The target is a DUF2508 domain-containing protein from Clostridiaceae, and the sequence used here may be just one domain of it. Its binding site is a mostly helical surface with adjoining loops, where exposed hydrophobic side chains lie among acidic ones.

Target sequence: MNKNRILNILFENVKYTNEQREILDELERAKLEWKIASEYFEQVNEPELIDYAIYKEETAKAKFMHYLSKAKEKDIEIDYKYCLNRFSS

The starting design is a minibinder of 68 residues: HWSRSELRRLLNYLISTARDAAASGETRRARKAIQLIRRIAEELAEVDPDDPLIDEALRAADDVEASL

Computed backbone of the complex, before any changes:
Amino acid sequence: MNKNRILNILFENVKYTNEQREILDELERAKLEWKIASEYFEQVNEPELIDYAIYKEETAKAKFMHYLSKAKEKDIEIDYKYCLNRFSS
Amino acid sequence: HWSRSELRRLLNYLISTARDAAASGETRRARKAIQLIRRIAEELAEVDPDDPLIDEALRAADDVEASL
Repeated sequence: MNKNRILNILFENVKYTNEQREILDELERAKLEWKIASEYFEQVNEPELIDYAIYKEETAKAKFMHYLSKAKEKDIEIDYKYCLNRFSS
Repeated sequence: HWSRSELRRLLNYLISTARDAAASGETRRARKAIQLIRRIAEELAEVDPDDPLIDEALRAADDVEASL
């Protein structure tokens, strides 16, 4: 793990309330779930699994959008280019 | 296996997906959606070969691919 990621984690803990940190944790988790679902869609080839892949990806995206909206409501400063690109780390 | 109505729903979703992915610069996703459009259009042609969505979907896939 590089030094910049560790510093960002420590900075986030100091800067944010417990509620804001929980929202950020769920947002990062949902972002990862959305990325994984998108990668599954990119691998599917069977017609029977296409509908499932679509459902799985849309569900993950909706969960991500939910927590993004919550972060906005709680005045968490968001790098939207980073967050909206589900493939960014 | 799949009904005409289910195949049409999948095609329309995939066309929208291909267009959105291309507009967003998600080239791998756009190419995958194009691949699936062609696959599902083939399935629709086996169920209802006269459905105008078949040619419409194939033209949409070609147009998106040309834009990449």

All structures and effects on binding described here are predictions, not measurements, and they may be mistaken.

At the start, two binder helices face the site. From helix 1, L14 and T17 rest on target F41, Y13 lies against target I54 and E58, and R9 and L10 meet target D51. From helix 2, R29, K32 and L36 reach target F41, E57, I50 and the loop around V44. Binder W2, in a loop near the N-terminus, touches target P47, E48 and D51. Each step makes substitutions in the current lead, initially this design, and is judged against it.

Step 1 is L10M, in helix 1, and the calculation strongly favors it. Leucine touches only target D51, whereas methionine also reaches I50 and I54. Its longer, flexible side chain probably suits this hydrophobic patch better. Nearby, binder L14 gains contact with target I54, and Y13 moves its hydrogen bond from target E58 to E57. The M10 design becomes the current lead.

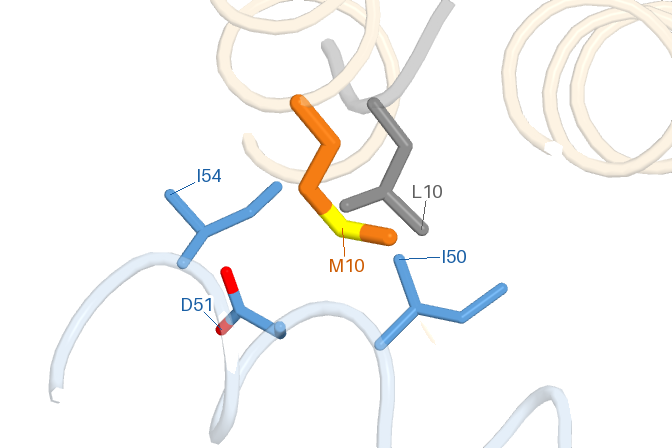
L10M beside target I50, D51 and I54, with the old side chain in gray, the new one in orange and target residues in blue. The close-ups each come from a single predicted structure, whose polar contacts are dashed; the text follows the consensus of the predictions, so the two can differ.

Step 2 combines R9E, L14Y and R29Y, and is heavily disfavored. No reliable binding arrangement is predicted, so we can reason only from the old contacts. R9 forms salt bridges with target D51 and E58, which a glutamate would be expected to repel. The tyrosines add bulk against target F41, and Y29 gives up the salt bridge to target E57. Any of these could be responsible.

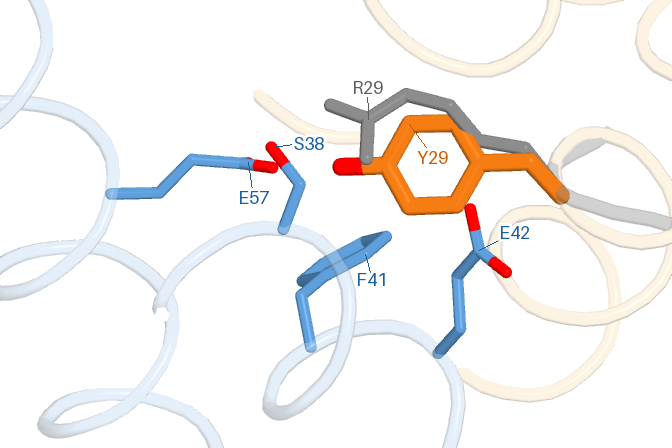
R29Y laid onto the earlier design's pose, with target S38, F41, E42 and E57.

Step 3 tests L14F alone. The calculation disfavors it by a wide margin and cannot place the binder with confidence. Leucine at this helix 1 position sits against target F41 and I54. Phenylalanine is also hydrophobic, so the likely difficulty is shape: a rigid ring may not fit where the leucine does.

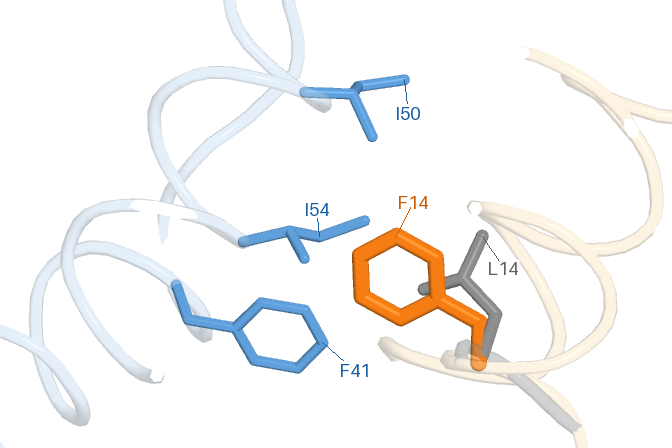
L14F superimposed on the earlier pose, near target F41, I50 and I54.

In step 4, Y13F is strongly disfavored. The ring still lies against target I54 and E58 and now also touches F41 and E57, but without the hydroxyl it cannot hydrogen-bond to E57. That bond appears to be worth more than the added packing, even with binder R28 regaining a salt bridge to target E42.

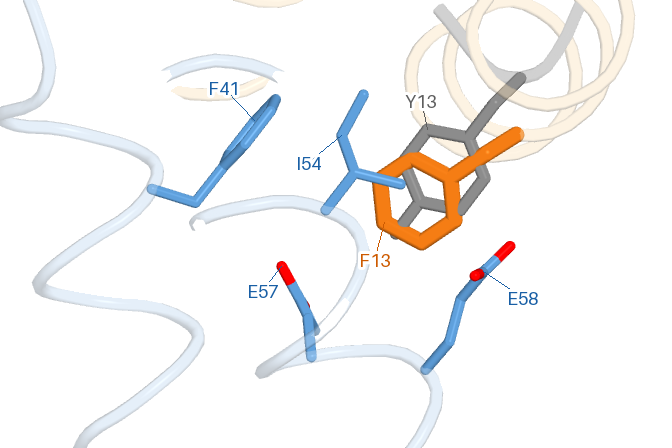
Y13F among target F41, I54, E57 and E58.

Step 5 makes R29K, L36D and E42R, all in binder helix 2. The set is heavily disfavored and yields no dependable pose. L36D is a plausible cause, since it puts a carboxylate where leucine covers target F41 and I50. Lysine keeps the charge at position 29, and binder E42 has no lasting contact with the target, but the effects cannot be separated.

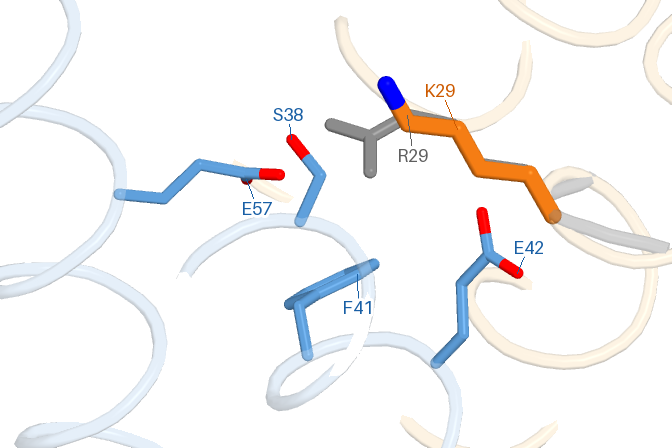
R29K placed on the earlier pose, with target S38, F41, E42 and E57.

Step 6, Q35R in helix 2, is disfavored by the calculation. Glutamine only grazes target N45, and arginine only grazes target E39. The binder shifts, however, and loses the contacts of W2 with target D51 and T17 with target F41, along with the hydrogen bond from K32 to target N45. A peripheral substitution can apparently unsettle contacts well away from itself.

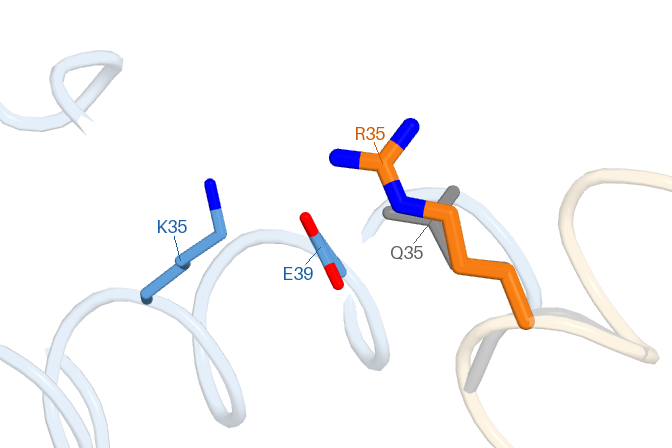
Q35R near target K35 and E39, with the old binder laid onto the new pose.

Step 7 brings together Y13R, K32M and I40E. The calculation strongly disfavors them, and the placement of the binder becomes uncertain. Y13R removes the ring from target I54. K32M removes the amine that hydrogen-bonds to target N45 and the backbone of V44, while I40E puts a charge where isoleucine meets target I50. Each is a reasonable suspect.

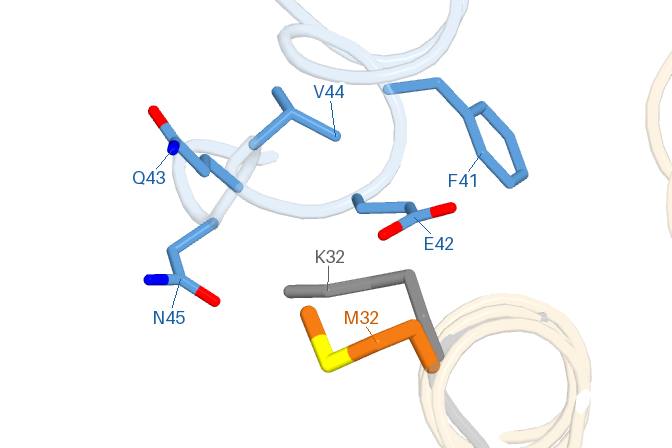
K32M overlaid on the earlier pose, beside target F41, E42, Q43, V44 and N45.

Step 8 consists of M10G, L14I and R39Y, and is also heavily disfavored, with no trustworthy complex. Glycine has no side chain to cover target I50 and I54, and it tends to weaken helices. Isoleucine changes the branching next to target F41, and tyrosine replaces an arginine that hydrogen-bonds to the backbone of target N45. Lost packing in helix 1 may account for part of the result.

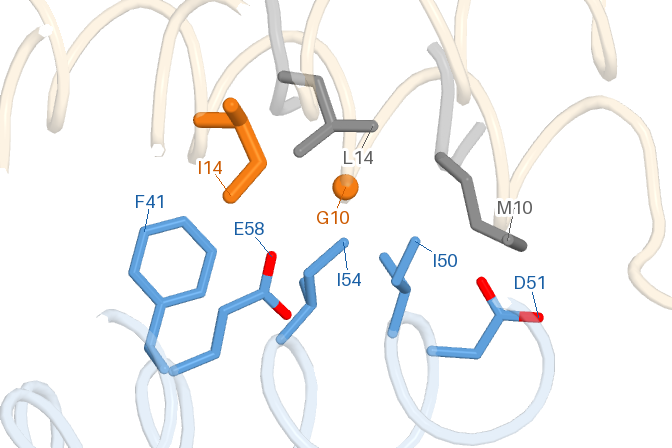
L14I and M10G with target F41, I50, D51, I54 and E58.

Step 9 is the single substitution R29I, which the calculation strongly disfavors. Arginine lies along target F41 and E42 and ends in a salt bridge with E57. With isoleucine, no convincing pose emerges. A short side chain that branches close to the backbone may be unable to span this surface.

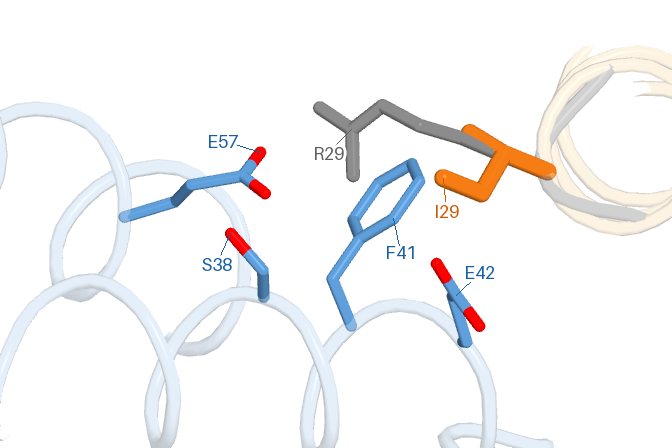
R29I set on the earlier pose, facing target S38, F41, E42 and E57.

In step 10, M10Q, K32L and L36F together are disfavored by a large margin, and the binder finds no settled position. Glutamine brings a polar amide to target I50 and I54, leucine cannot make the hydrogen bonds of K32 to the target loop, and phenylalanine alters the fit against target F41 and I50. We cannot tell which matters most.

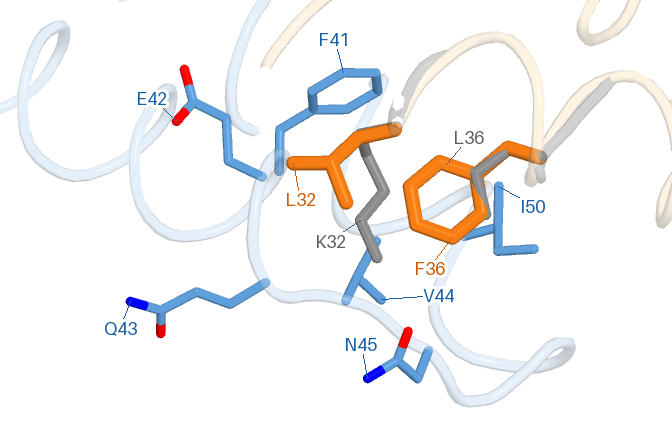
K32L and L36F laid onto the earlier pose, with target F41, E42, Q43, V44, N45 and I50.

Step 11 introduces Y13G, R29L and R39L. The calculation heavily disfavors the combination and offers no reliable pose. Glycine strips away both the packing and the hydrogen bond of Y13, while the leucines cannot reproduce the arginines' polar links to target E57 and N45. Since losing just the Y13 hydroxyl is costly in step 4, Y13G might be enough to explain this.

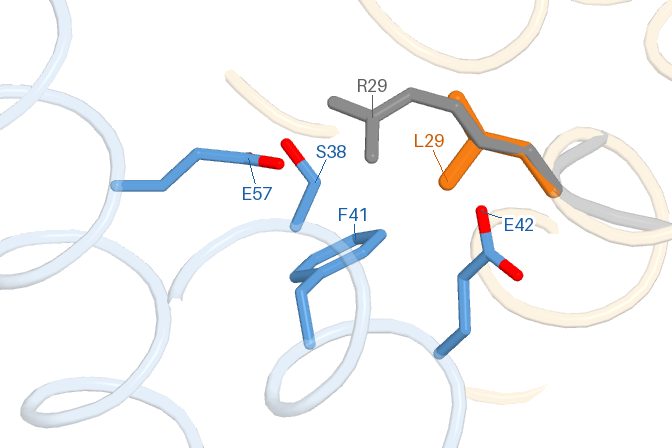
R29L superimposed on the earlier pose, near target S38, F41, E42 and E57.

Step 12 combines W2S, M10L and R29K, and is strongly disfavored. Serine loses the hold that tryptophan has on target E48 and D51, and the restored leucine misses target I50. Lysine keeps the main contacts of R29 and adds a hydrogen bond to target S38, but sits near the like charge of target R86. Binder R9 also loses its salt bridge to target D51, and I40 leaves target I50. Undoing step 1 probably contributes to the decline.

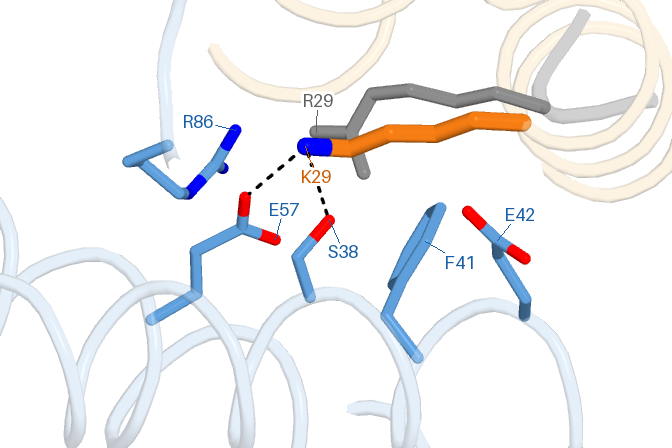
R29K with target S38, F41, E42, E57 and R86.

Step 13 makes W2Y, T17Q and L36W, and the calculation favors the set. Y2 stays against target D51 and hydrogen-bonds to the backbone of P47 and E48. Q17 gives up threonine's contact with target F41 and only brushes E57. W36 keeps contact with target I50 and spreads over V44, N45 and P47, although binder I40 no longer touches I50. The new backbone bonds and the broader ring are plausible gains, but neither is tested alone. All three substitutions enter the current lead.

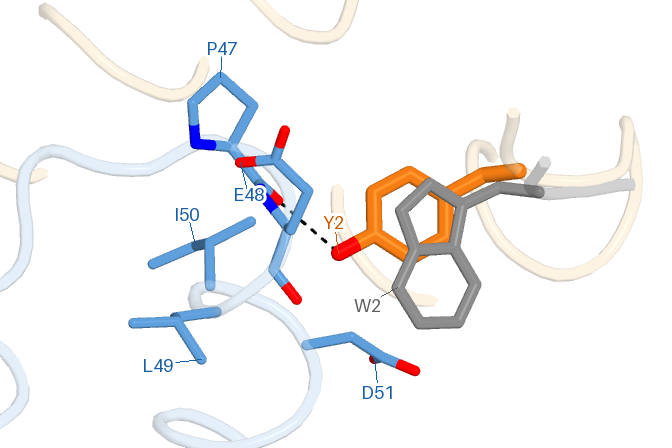
W2Y beside target P47, E48, L49, I50 and D51.

Step 14 is R29F, and it is favored by the calculation. In the current lead, arginine forms salt bridges with target E42 and E57 but lies close to the positive R86. Phenylalanine gives up those bridges and packs against target S38, F41, E42, E57, R86 and F87, with a hydrogen bond from its backbone to E42. Binder Q17 gains hydrogen bonds to target K61 and R86.

A positive charge is thus not required here. Comparison with isoleucine suggests that a broad, flat side chain matters more than hydrophobicity alone, although the surrounding design has changed since step 9. The tyrosine of step 2 comes with other substitutions, so it is not a clean test of a ring. F29 is carried forward.

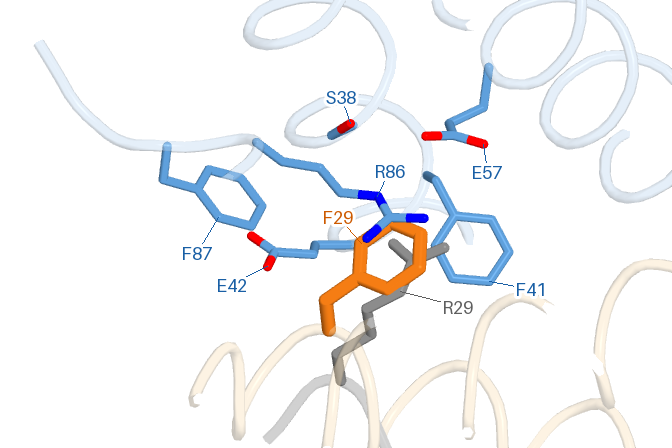
R29F among target S38, F41, E42, E57, R86 and F87.

Step 15, D20E in helix 1, is neither favored nor disfavored. Aspartate and glutamate each form a salt bridge with target K61, so the extra methylene seems to matter little. The current lead keeps D20.

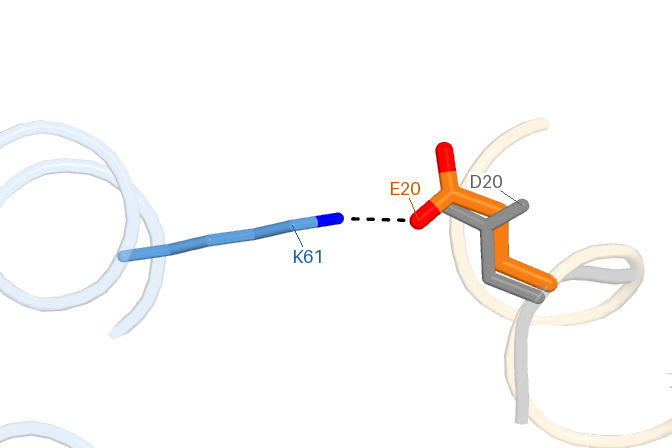
D20E next to target K61.

Step 16 applies L14D, K32E and W36R. The calculation heavily disfavors them and gives no credible pose. Aspartate replaces the leucine against target F41 and I54, glutamate reverses the charge beside target E42, and arginine replaces the ring that covers target F41, I50 and the loop between them. Placing charges on this hydrophobic surface is a likely cause, though no single substitution can be blamed.

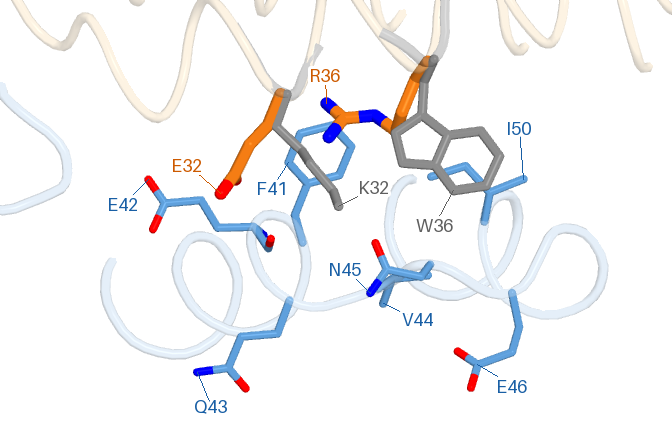
W36R and K32E laid onto the earlier pose, with target F41, E42, Q43, V44, N45, E46 and I50.

The best design overall is the one from step 14, carrying W2Y, L10M, T17Q, R29F and L36W. The calculation favors it strongly over the start and predicts its interface with confidence.

Its sequence is: HYSRSELRRMLNYLISQARDAAASGETRFARKAIQWIRRIAEELAEVDPDDPLIDEALRAADDVEASL

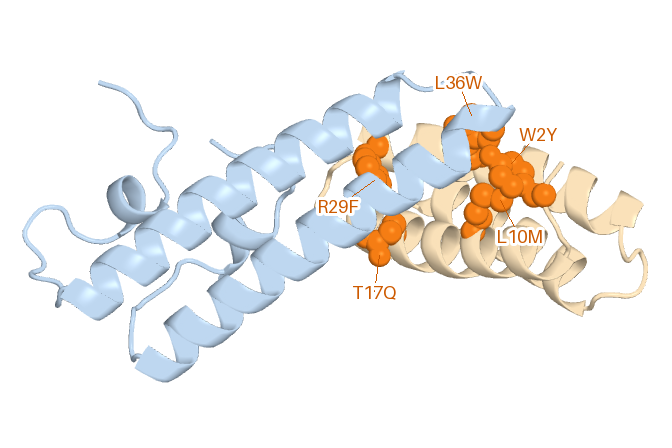
The whole final complex, with the target in pale blue, the binder in pale orange and side chains that differ from the start as orange spheres.

For this target, the predictions favor a binder that covers F41, I50 and I54 with well-fitted hydrophobic side chains and satisfies the polar groups around them. Single substitutions give the clearest evidence: flexible methionine at binder position 10, leucine rather than phenylalanine at 14, tyrosine at 13 for its bond to target E57, and phenylalanine at 29 between target F41 and F87.

Tyrosine at 2, glutamine at 17 and tryptophan at 36 are supported as a group. The modelled interface also uses binder K32 to bond to the target loop, R9 to pair with target D51, E26 to pair with target R86, and either acidic residue at 20 to pair with target K61. The predictions argue against isoleucine at 29 and arginine at 35. With less certainty, because these changes come in combinations, they also argue against glycine at 10 or 13, charges at 14, 36 or 40, and removing the positive charge at 9 or 32.